Sequence changes in a minibinder against localization factor PodJL

The target is the bacterial localization factor PodJL.

Target sequence: MSIKRMLLLVGLSVLFAGCSTSRFYGSNSTAYSDSSAKSMGVRYLLGRGVEQSNEKAFYYFNQAAKDGDPFAQNEIAYMYAAGKGTARDYSKAFDWYKKAAAQGLASAQYNVGLFYLHGLGTPADKSQARMWFQKSAAHGFEPARVALSR

Starting binder sequence: MKEKKILKKIFSSRLKFLLKYIKKENKKNGKFKEDIQNIYNQAKSLDFDEEEFYKAIEKVLEEE

All structures and effects described here come from computation, and none was measured by experiment.

The first variant changes the starting binder by Glu3Gly, Phe11Tyr, Lys27Glu and Asp35Gln. Glu3 pairs with target Arg88 and hydrogen-bonds to Tyr90, Phe11 rests on target Tyr78, Lys27 has no regular partner, and Asp35 contacts target Leu46 and pairs with Arg48. The variant is predicted to bind far worse, and the starting design remains the current lead. No reliable complex emerges. Losing the acidic partners of both arginines is a plausible cause, although the changes are not separated.

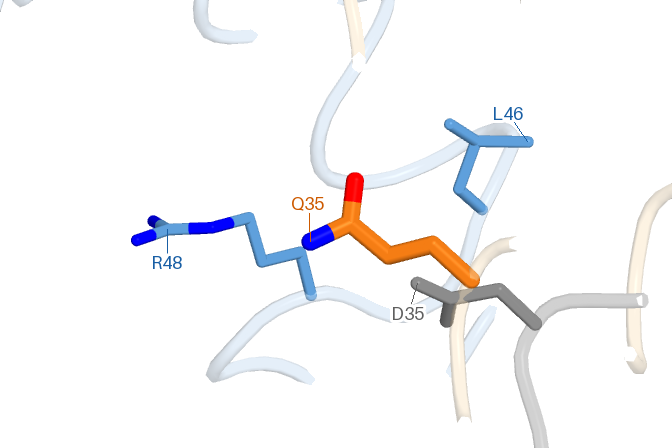
Asp35Gln near target Leu46 and Arg48, with the old side chain in gray, the new one in orange and target residues in blue. The close-ups each come from a single predicted structure, whose polar contacts are dashed; the description keeps to bonds found in a majority of the models.

Ile10Met replaces a helix 1 residue that lies against target Asn111 and Phe115. It leaves an equally good binder by prediction and is not adopted. Met10 keeps Phe115 and trades Asn111 for Tyr78, suggesting that this largely aromatic site accepts a flexible nonpolar side chain.

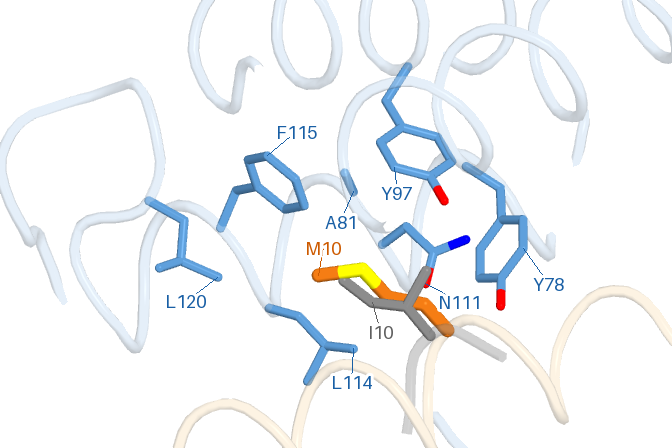
Ile10Met among target Tyr78, Asn111 and Phe115.

Glu51Met, Lys55Arg and Leu61Met alter helix 3 residues with no consistent target contact. In the model they appear to leave binding about unchanged, and the current lead stands. The binder shifts position, but the new side chains also lack partners, which probably explains the neutral result.

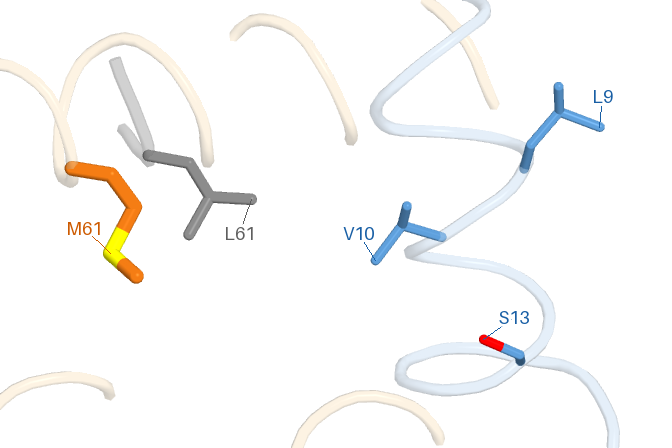
Leu61Met near target Leu9, Val10 and Ser13.

Lys33Glu reverses a charge in helix 2, at a residue with no regular target partner. Predicted affinity improves, and this variant becomes the current lead. Glu33 only grazes target Leu7, but the binder repositions: Glu25 now forms a salt bridge with target Arg48, and Ile36 meets target Leu7. The benefit therefore seems indirect.

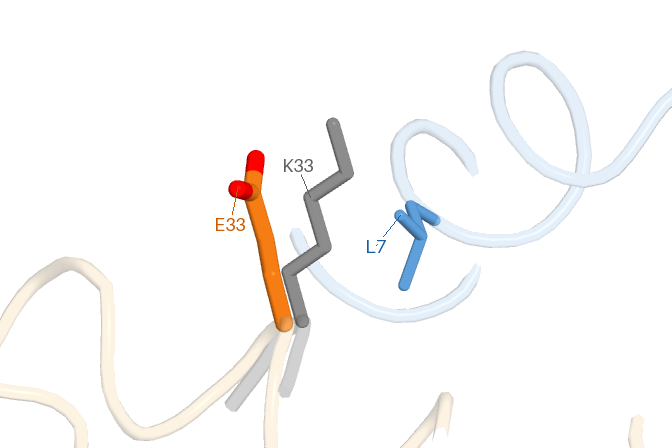
Lys33Glu beside target Leu7.

The next variant combines Phe11Ala, Phe53His and Leu61Phe. In the current lead, Phe11 rests on target Tyr78, Phe53 has no lasting target contact, and Leu61 touches target Val10. The combination lowers predicted affinity and is discarded. Ala11 scarcely reaches Tyr78, Phe61 meets target Ile3, and in the shifted complex binder residues 6, 7 and 10 lose target Leu120, Ala81 and Asn111, respectively. Removing the ring at position 11 may loosen this stretch of helix 1.

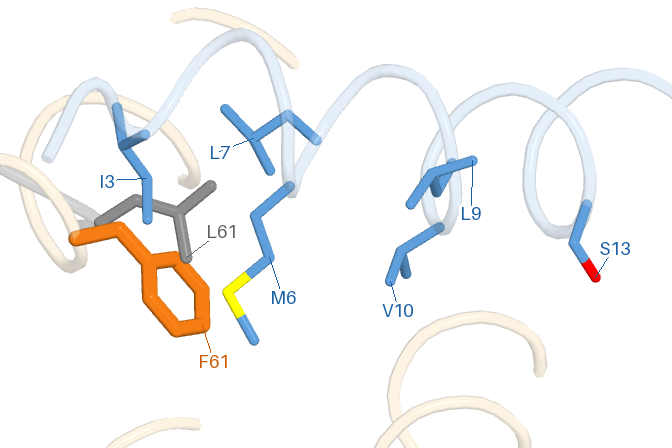
Leu61Phe near target Ile3 and Val10.

Ile10Arg, Phe17Met and Leu46Val are made together. Ile10 sits against target Tyr78, Asn111 and Phe115, Phe17 against target Lys38, Val42 and Phe71, and binder Leu46 just reaches Tyr78. The variant is predicted to bind far worse and is rejected. It yields no dependable binding geometry. Burying a charge at position 10 is a likely liability, though the other changes may contribute.

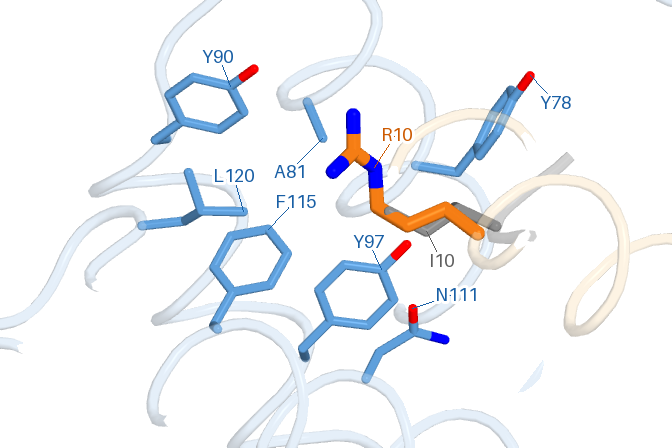
Ile10Arg among target Tyr78, Asn111 and Phe115.

Another variant carries Phe17Asp, Tyr21Phe, Gln37Glu and Asn38Lys. Phe17 contacts target Lys38, Val42 and Phe71, Tyr21 shares Val42, Gln37 brushes target Ile3, and Asn38 lies on target Leu46. The set gives a stronger predicted binder and becomes the current lead. After a shift in position, Asp17 retains Phe71 and hydrogen-bonds to target Ser107, while Phe21 spreads over target Lys38, Ser39, Val42 and Phe71. Glu37 pairs with target Arg5, and binder Lys38 hydrogen-bonds to the backbone of target Leu46 and Gly47. Phe21 seems to take over the surface vacated at position 17, but no single change can be credited.

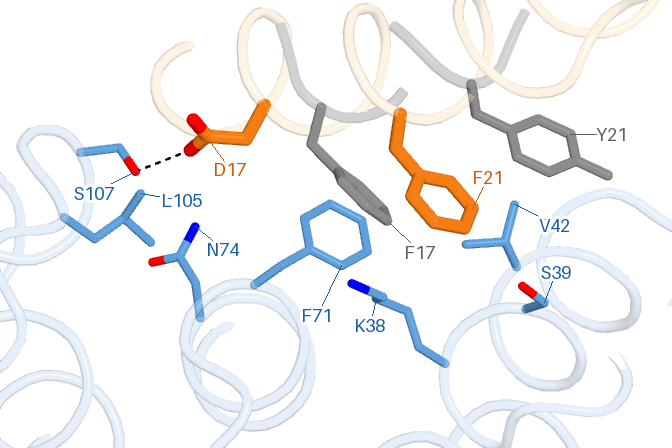
Tyr21Phe and Phe17Asp with target Lys38, Ser39, Val42, Phe71 and Ser107.

Tyr54Ile removes a helix 3 ring that contacts target Arg5 and Leu8. Modeled binding appears essentially unaffected, and Tyr54 stays. The complex rearranges so that Ile54 meets target Ile3, Met6 and Leu7, apparently exchanging one patch of packing for a comparable one.

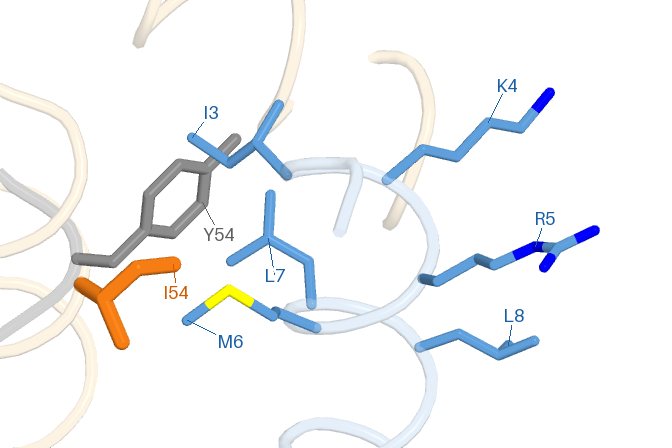
Tyr54Ile beside target residues Ile3 through Leu8.

Ser13Asn and Ile36Val are then combined with Tyr54Ile. Ser13 fits against target Tyr110 and Phe141 and hydrogen-bonds to Asn111, Ile36 skims target Leu12, and Tyr54 contacts target Arg5 and Leu8. Predicted affinity falls below that of the current lead, which is retained. Asn13 adds target Pro143 but loses the hydrogen bond, Val36 has no regular partner, and Ile54 meets target Ile3 and Leu7. Since Tyr54Ile alone is predicted to be neutral, the lost bond at position 13 is a reasonable suspect.

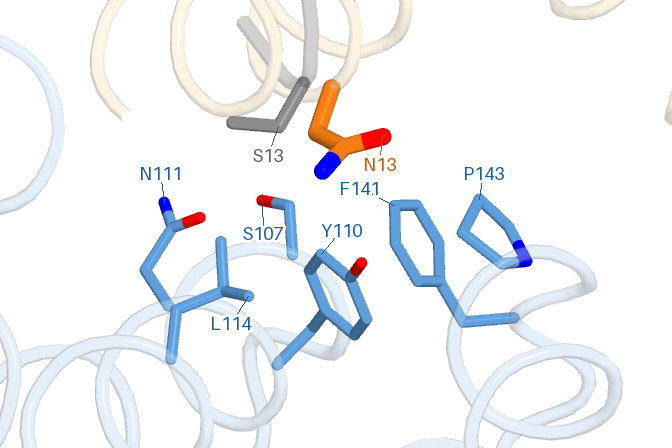
Ser13Asn among target Tyr110, Asn111, Phe141 and Pro143.

Asn29Leu, Glu33Met and Ile36Leu follow. Asn29 has no consistent partner, Glu33 lies on target Leu9, and Ile36 lightly touches target Leu12. The changes roughly preserve predicted affinity and are not kept. Met33 still contacts Leu9, and neither new leucine engages the target, so the added nonpolar surface apparently finds little to cover.

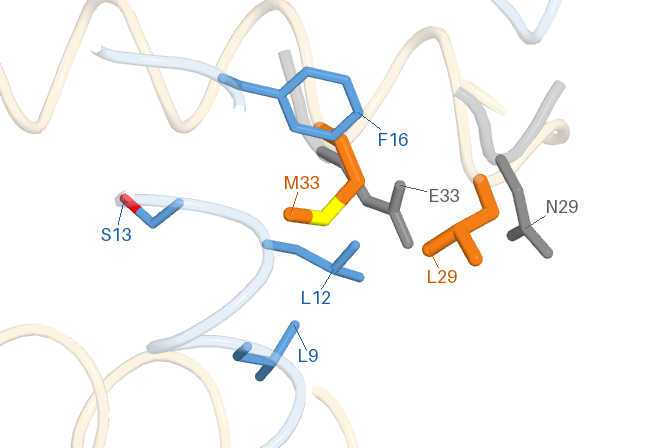
Glu33Met and Asn29Leu near target Leu9, Leu12, Ser13 and Phe16, with the old binder laid onto the new pose.

Lys9His, Ser13Arg and Glu64Asp make up the next variant. Lys9 lies along target Leu114, Ser13 contacts target Tyr110 and Phe141 and bonds to Asn111, and Glu64 grazes target Leu15. This variant is expected to bind far worse and is dropped. His9 and Asp64 lose their contacts, while Arg13 reaches target Pro143 but makes no bond to Asn111. Both larger residues at position 13 forfeit that bond, which suggests a site sized for serine, although losing Leu114 may also matter.

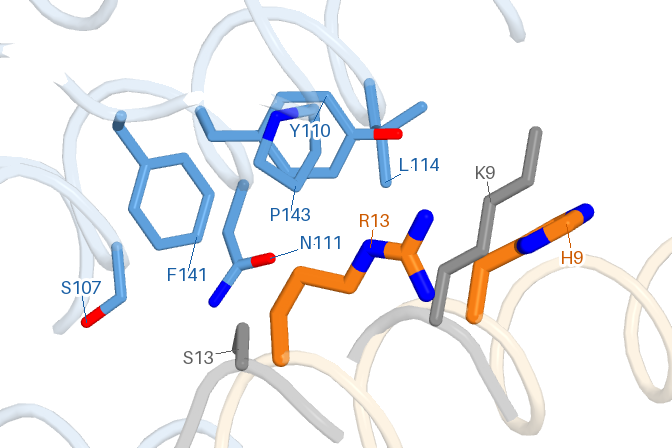
Ser13Arg and Lys9His near target Tyr110, Asn111, Leu114 and Phe141.

Asp17Ile is tested with Phe32Val and Glu33Tyr. Asp17 touches target Phe71 and bonds to Ser107, while Phe32 and Glu33 contact target Leu12 and Leu9, respectively. The result is a weaker predicted binder, and the current lead is unchanged. Ile17 lies against target Phe71, Leu105 and Ser107, Val32 moves to target Phe16, and Tyr33 has no stable partner. The isoleucine side chain cannot hydrogen-bond, and its extra packing may not compensate.

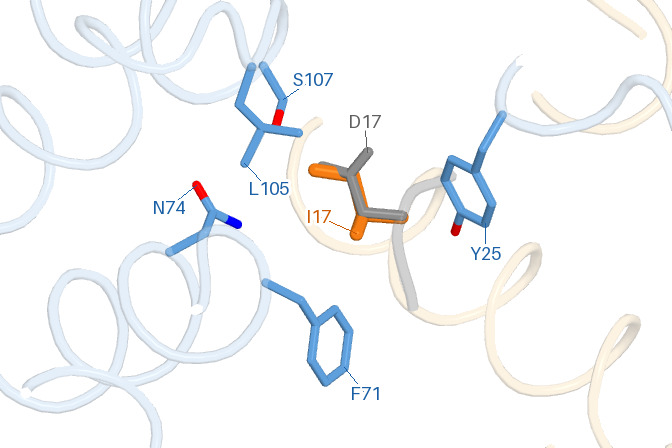
Asp17Ile among target Phe71, Leu105 and Ser107.

Leu18Arg replaces a helix 1 residue that rests on target Phe71. The modeled change appears to impair binding and is set aside. Arg18 keeps Phe71 and adds a salt bridge to target Glu75 as the binder shifts. The contacts do not explain the loss, but they show that a new salt bridge need not improve a prediction.

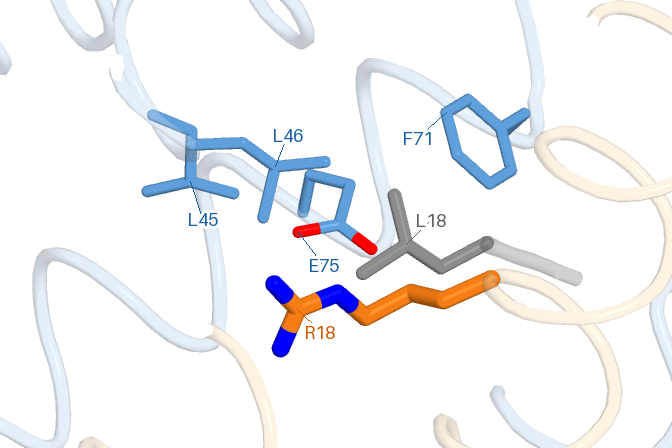
Leu18Arg near target Phe71 and Glu75.

Phe11Asn, Asp17Glu and Asn29Phe are introduced together. Phe11 lies on target Tyr78, Asp17 engages target Phe71 and Ser107, and Asn29 has no regular partner. Computed affinity diminishes, so the current lead stays. Asn11 contacts and hydrogen-bonds to Tyr78, Glu17 keeps the Ser107 bond and adds target Leu105, and Phe29 remains unengaged. A small amide may substitute poorly for ring packing, and the longer acid may displace the helix, since Phe21 loses target Ser39 in the shifted complex.

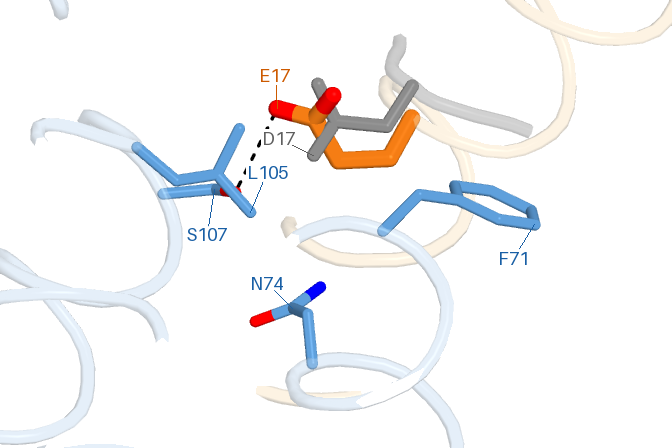
Asp17Glu among target Phe71, Leu105 and Ser107.

The next changes are Glu25His, Ile39Tyr and Tyr54Trp. Glu25 bonds to target Ser39 and pairs with Arg48, Ile39 just reaches target Leu46, and Tyr54 contacts target Arg5 and Leu8. Together they compromise predicted affinity and are rejected. His25 only brushes target Tyr32 and Asp34, Tyr39 settles on Leu46, and Trp54 meets target Arg5 and Leu9. The lost polar contacts or the added bulk could be responsible.

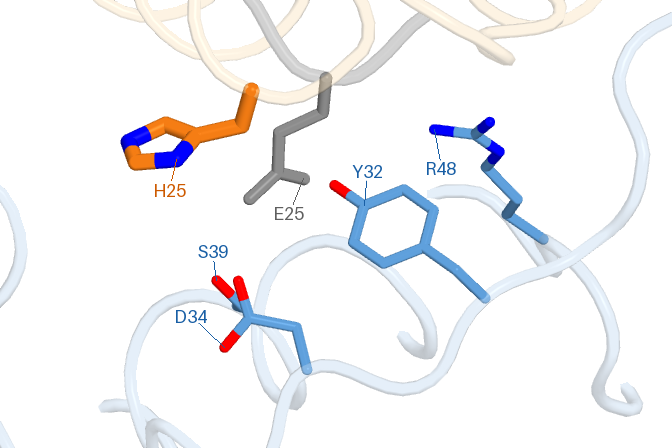
Glu25His near target Tyr32, Asp34, Ser39 and Arg48.

Ile22Leu, Glu25Ala and Lys31Gly alter the end of helix 1 and the following loop. Ile22 lies on target Leu46, Glu25 engages target Ser39 and Arg48, and Lys31 has no consistent partner. The variant is predicted to bind better and becomes the current lead. Leu22 keeps Leu46, Ala25 grazes target Tyr32, and Gly31 lightly touches Arg48. The Glu25 salt bridge is thus dispensable here, making bulk a more plausible problem in the preceding variant. Glycine may also ease the loop toward Arg48 while removing a nearby positive charge.

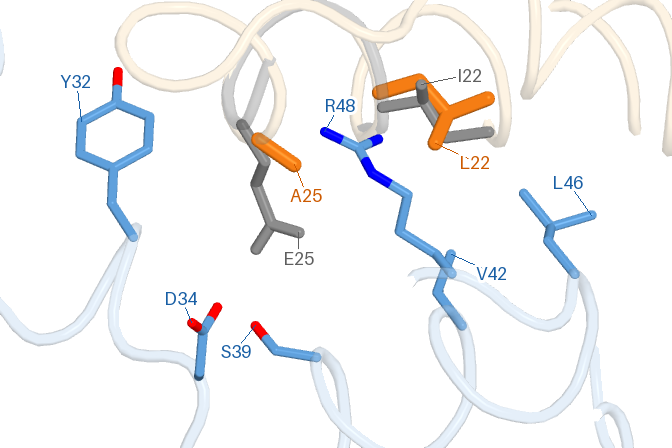
Glu25Ala and Ile22Leu near target Tyr32, Ser39, Leu46 and Arg48.

Leu7Ile, Leu18Arg and Leu61Glu are applied to this lead. Binder Leu7 contacts target Ala81, Leu18 target Phe71, and Leu61 target Leu12 and Phe16. They produce a stronger predicted binder, which becomes the current lead. Ile7 covers both Ala81 and Ala82, whereas Arg18 and Glu61 make only glancing contacts. Elsewhere, Glu34 pairs with target Arg48, Asp35 bonds to target Tyr32, and Glu37 loses target Arg5. Because Leu18Arg alone was unfavorable in an earlier lead, the gain may come from its companions or depend on the altered background.

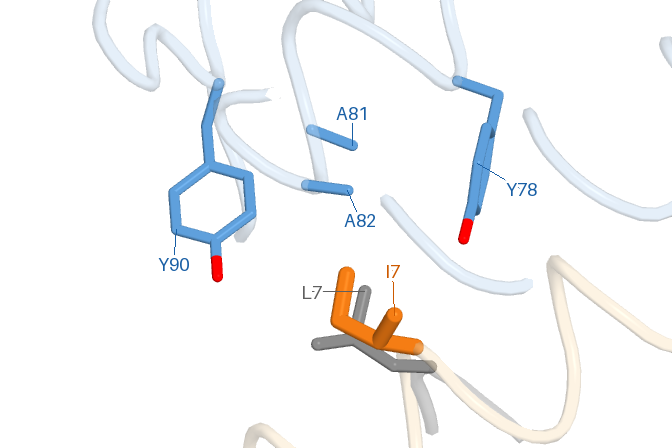
Leu7Ile near target Ala81 and Ala82.

Ile10Leu, Leu46Val and Tyr54Ile are modeled together. Ile10 contacts target Tyr78, Asn111 and Phe115, binder Leu46 skims Tyr78, and Tyr54 now lies on target Lys4. The changes appear to weaken predicted binding and are not carried forward. Leu10 keeps its neighbors and adds target Tyr97, Val46 still skims Tyr78, and Ile54 moves to target Met6. These contacts offer no clear explanation.

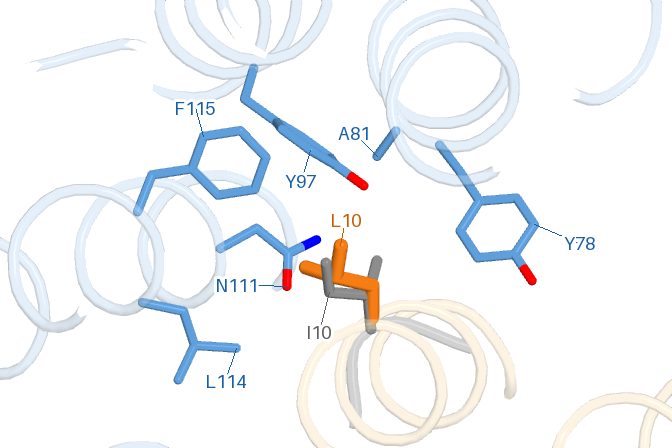
Ile10Leu among target Tyr78, Tyr97, Asn111 and Phe115.

The best design overall carries Leu7Ile, Phe17Asp, Leu18Arg, Tyr21Phe, Ile22Leu, Glu25Ala, Lys31Gly, Lys33Glu, Gln37Glu, Asn38Lys and Leu61Glu. It is predicted to bind far better than the starting design, with a confidently modeled interface.

Final binder sequence: MKEKKIIKKIFSSRLKDRLKFLKKANKKNGGFEEDIEKIYNQAKSLDFDEEEFYKAIEKVEEEE

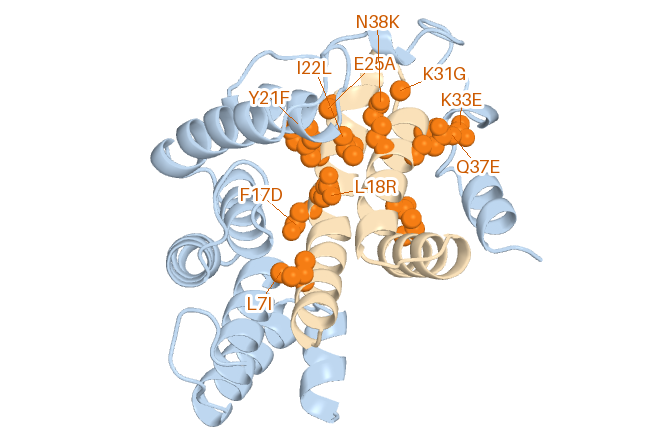
The whole final complex, with the target in pale blue, the binder in pale orange and side chains that differ from the start as orange spheres.

The predictions favor an interface carried mainly by binder helix 1, though most support comes from combined changes. Its nonpolar face places Ile6 on target His118 and Leu120, Ile7 on Ala81 and Ala82, Ile10 or methionine against Tyr78 and Phe115, and Phe11 on Tyr78. Farther along, Phe21 covers target Val42 and Phe71, and Leu22 meets Leu46. Short polar side chains suit position 13, where serine bonds to target Asn111, and position 17, where aspartate bonds to Ser107. Binder Lys9 lies along target Leu114, while Glu3 and Arg14 pair with target Arg88 and Glu75.

Around target Arg48, the models favor small binder residues at 25 and 31, a hydrogen bond from Asn26, and acids at 34 and 35. Helix 3 contacts vary between models and appear more tolerant of change. The predictions argue against a charge at position 10, larger residues at 13, loss of the ring at 11, and removal of the acids at 3 and 35 together.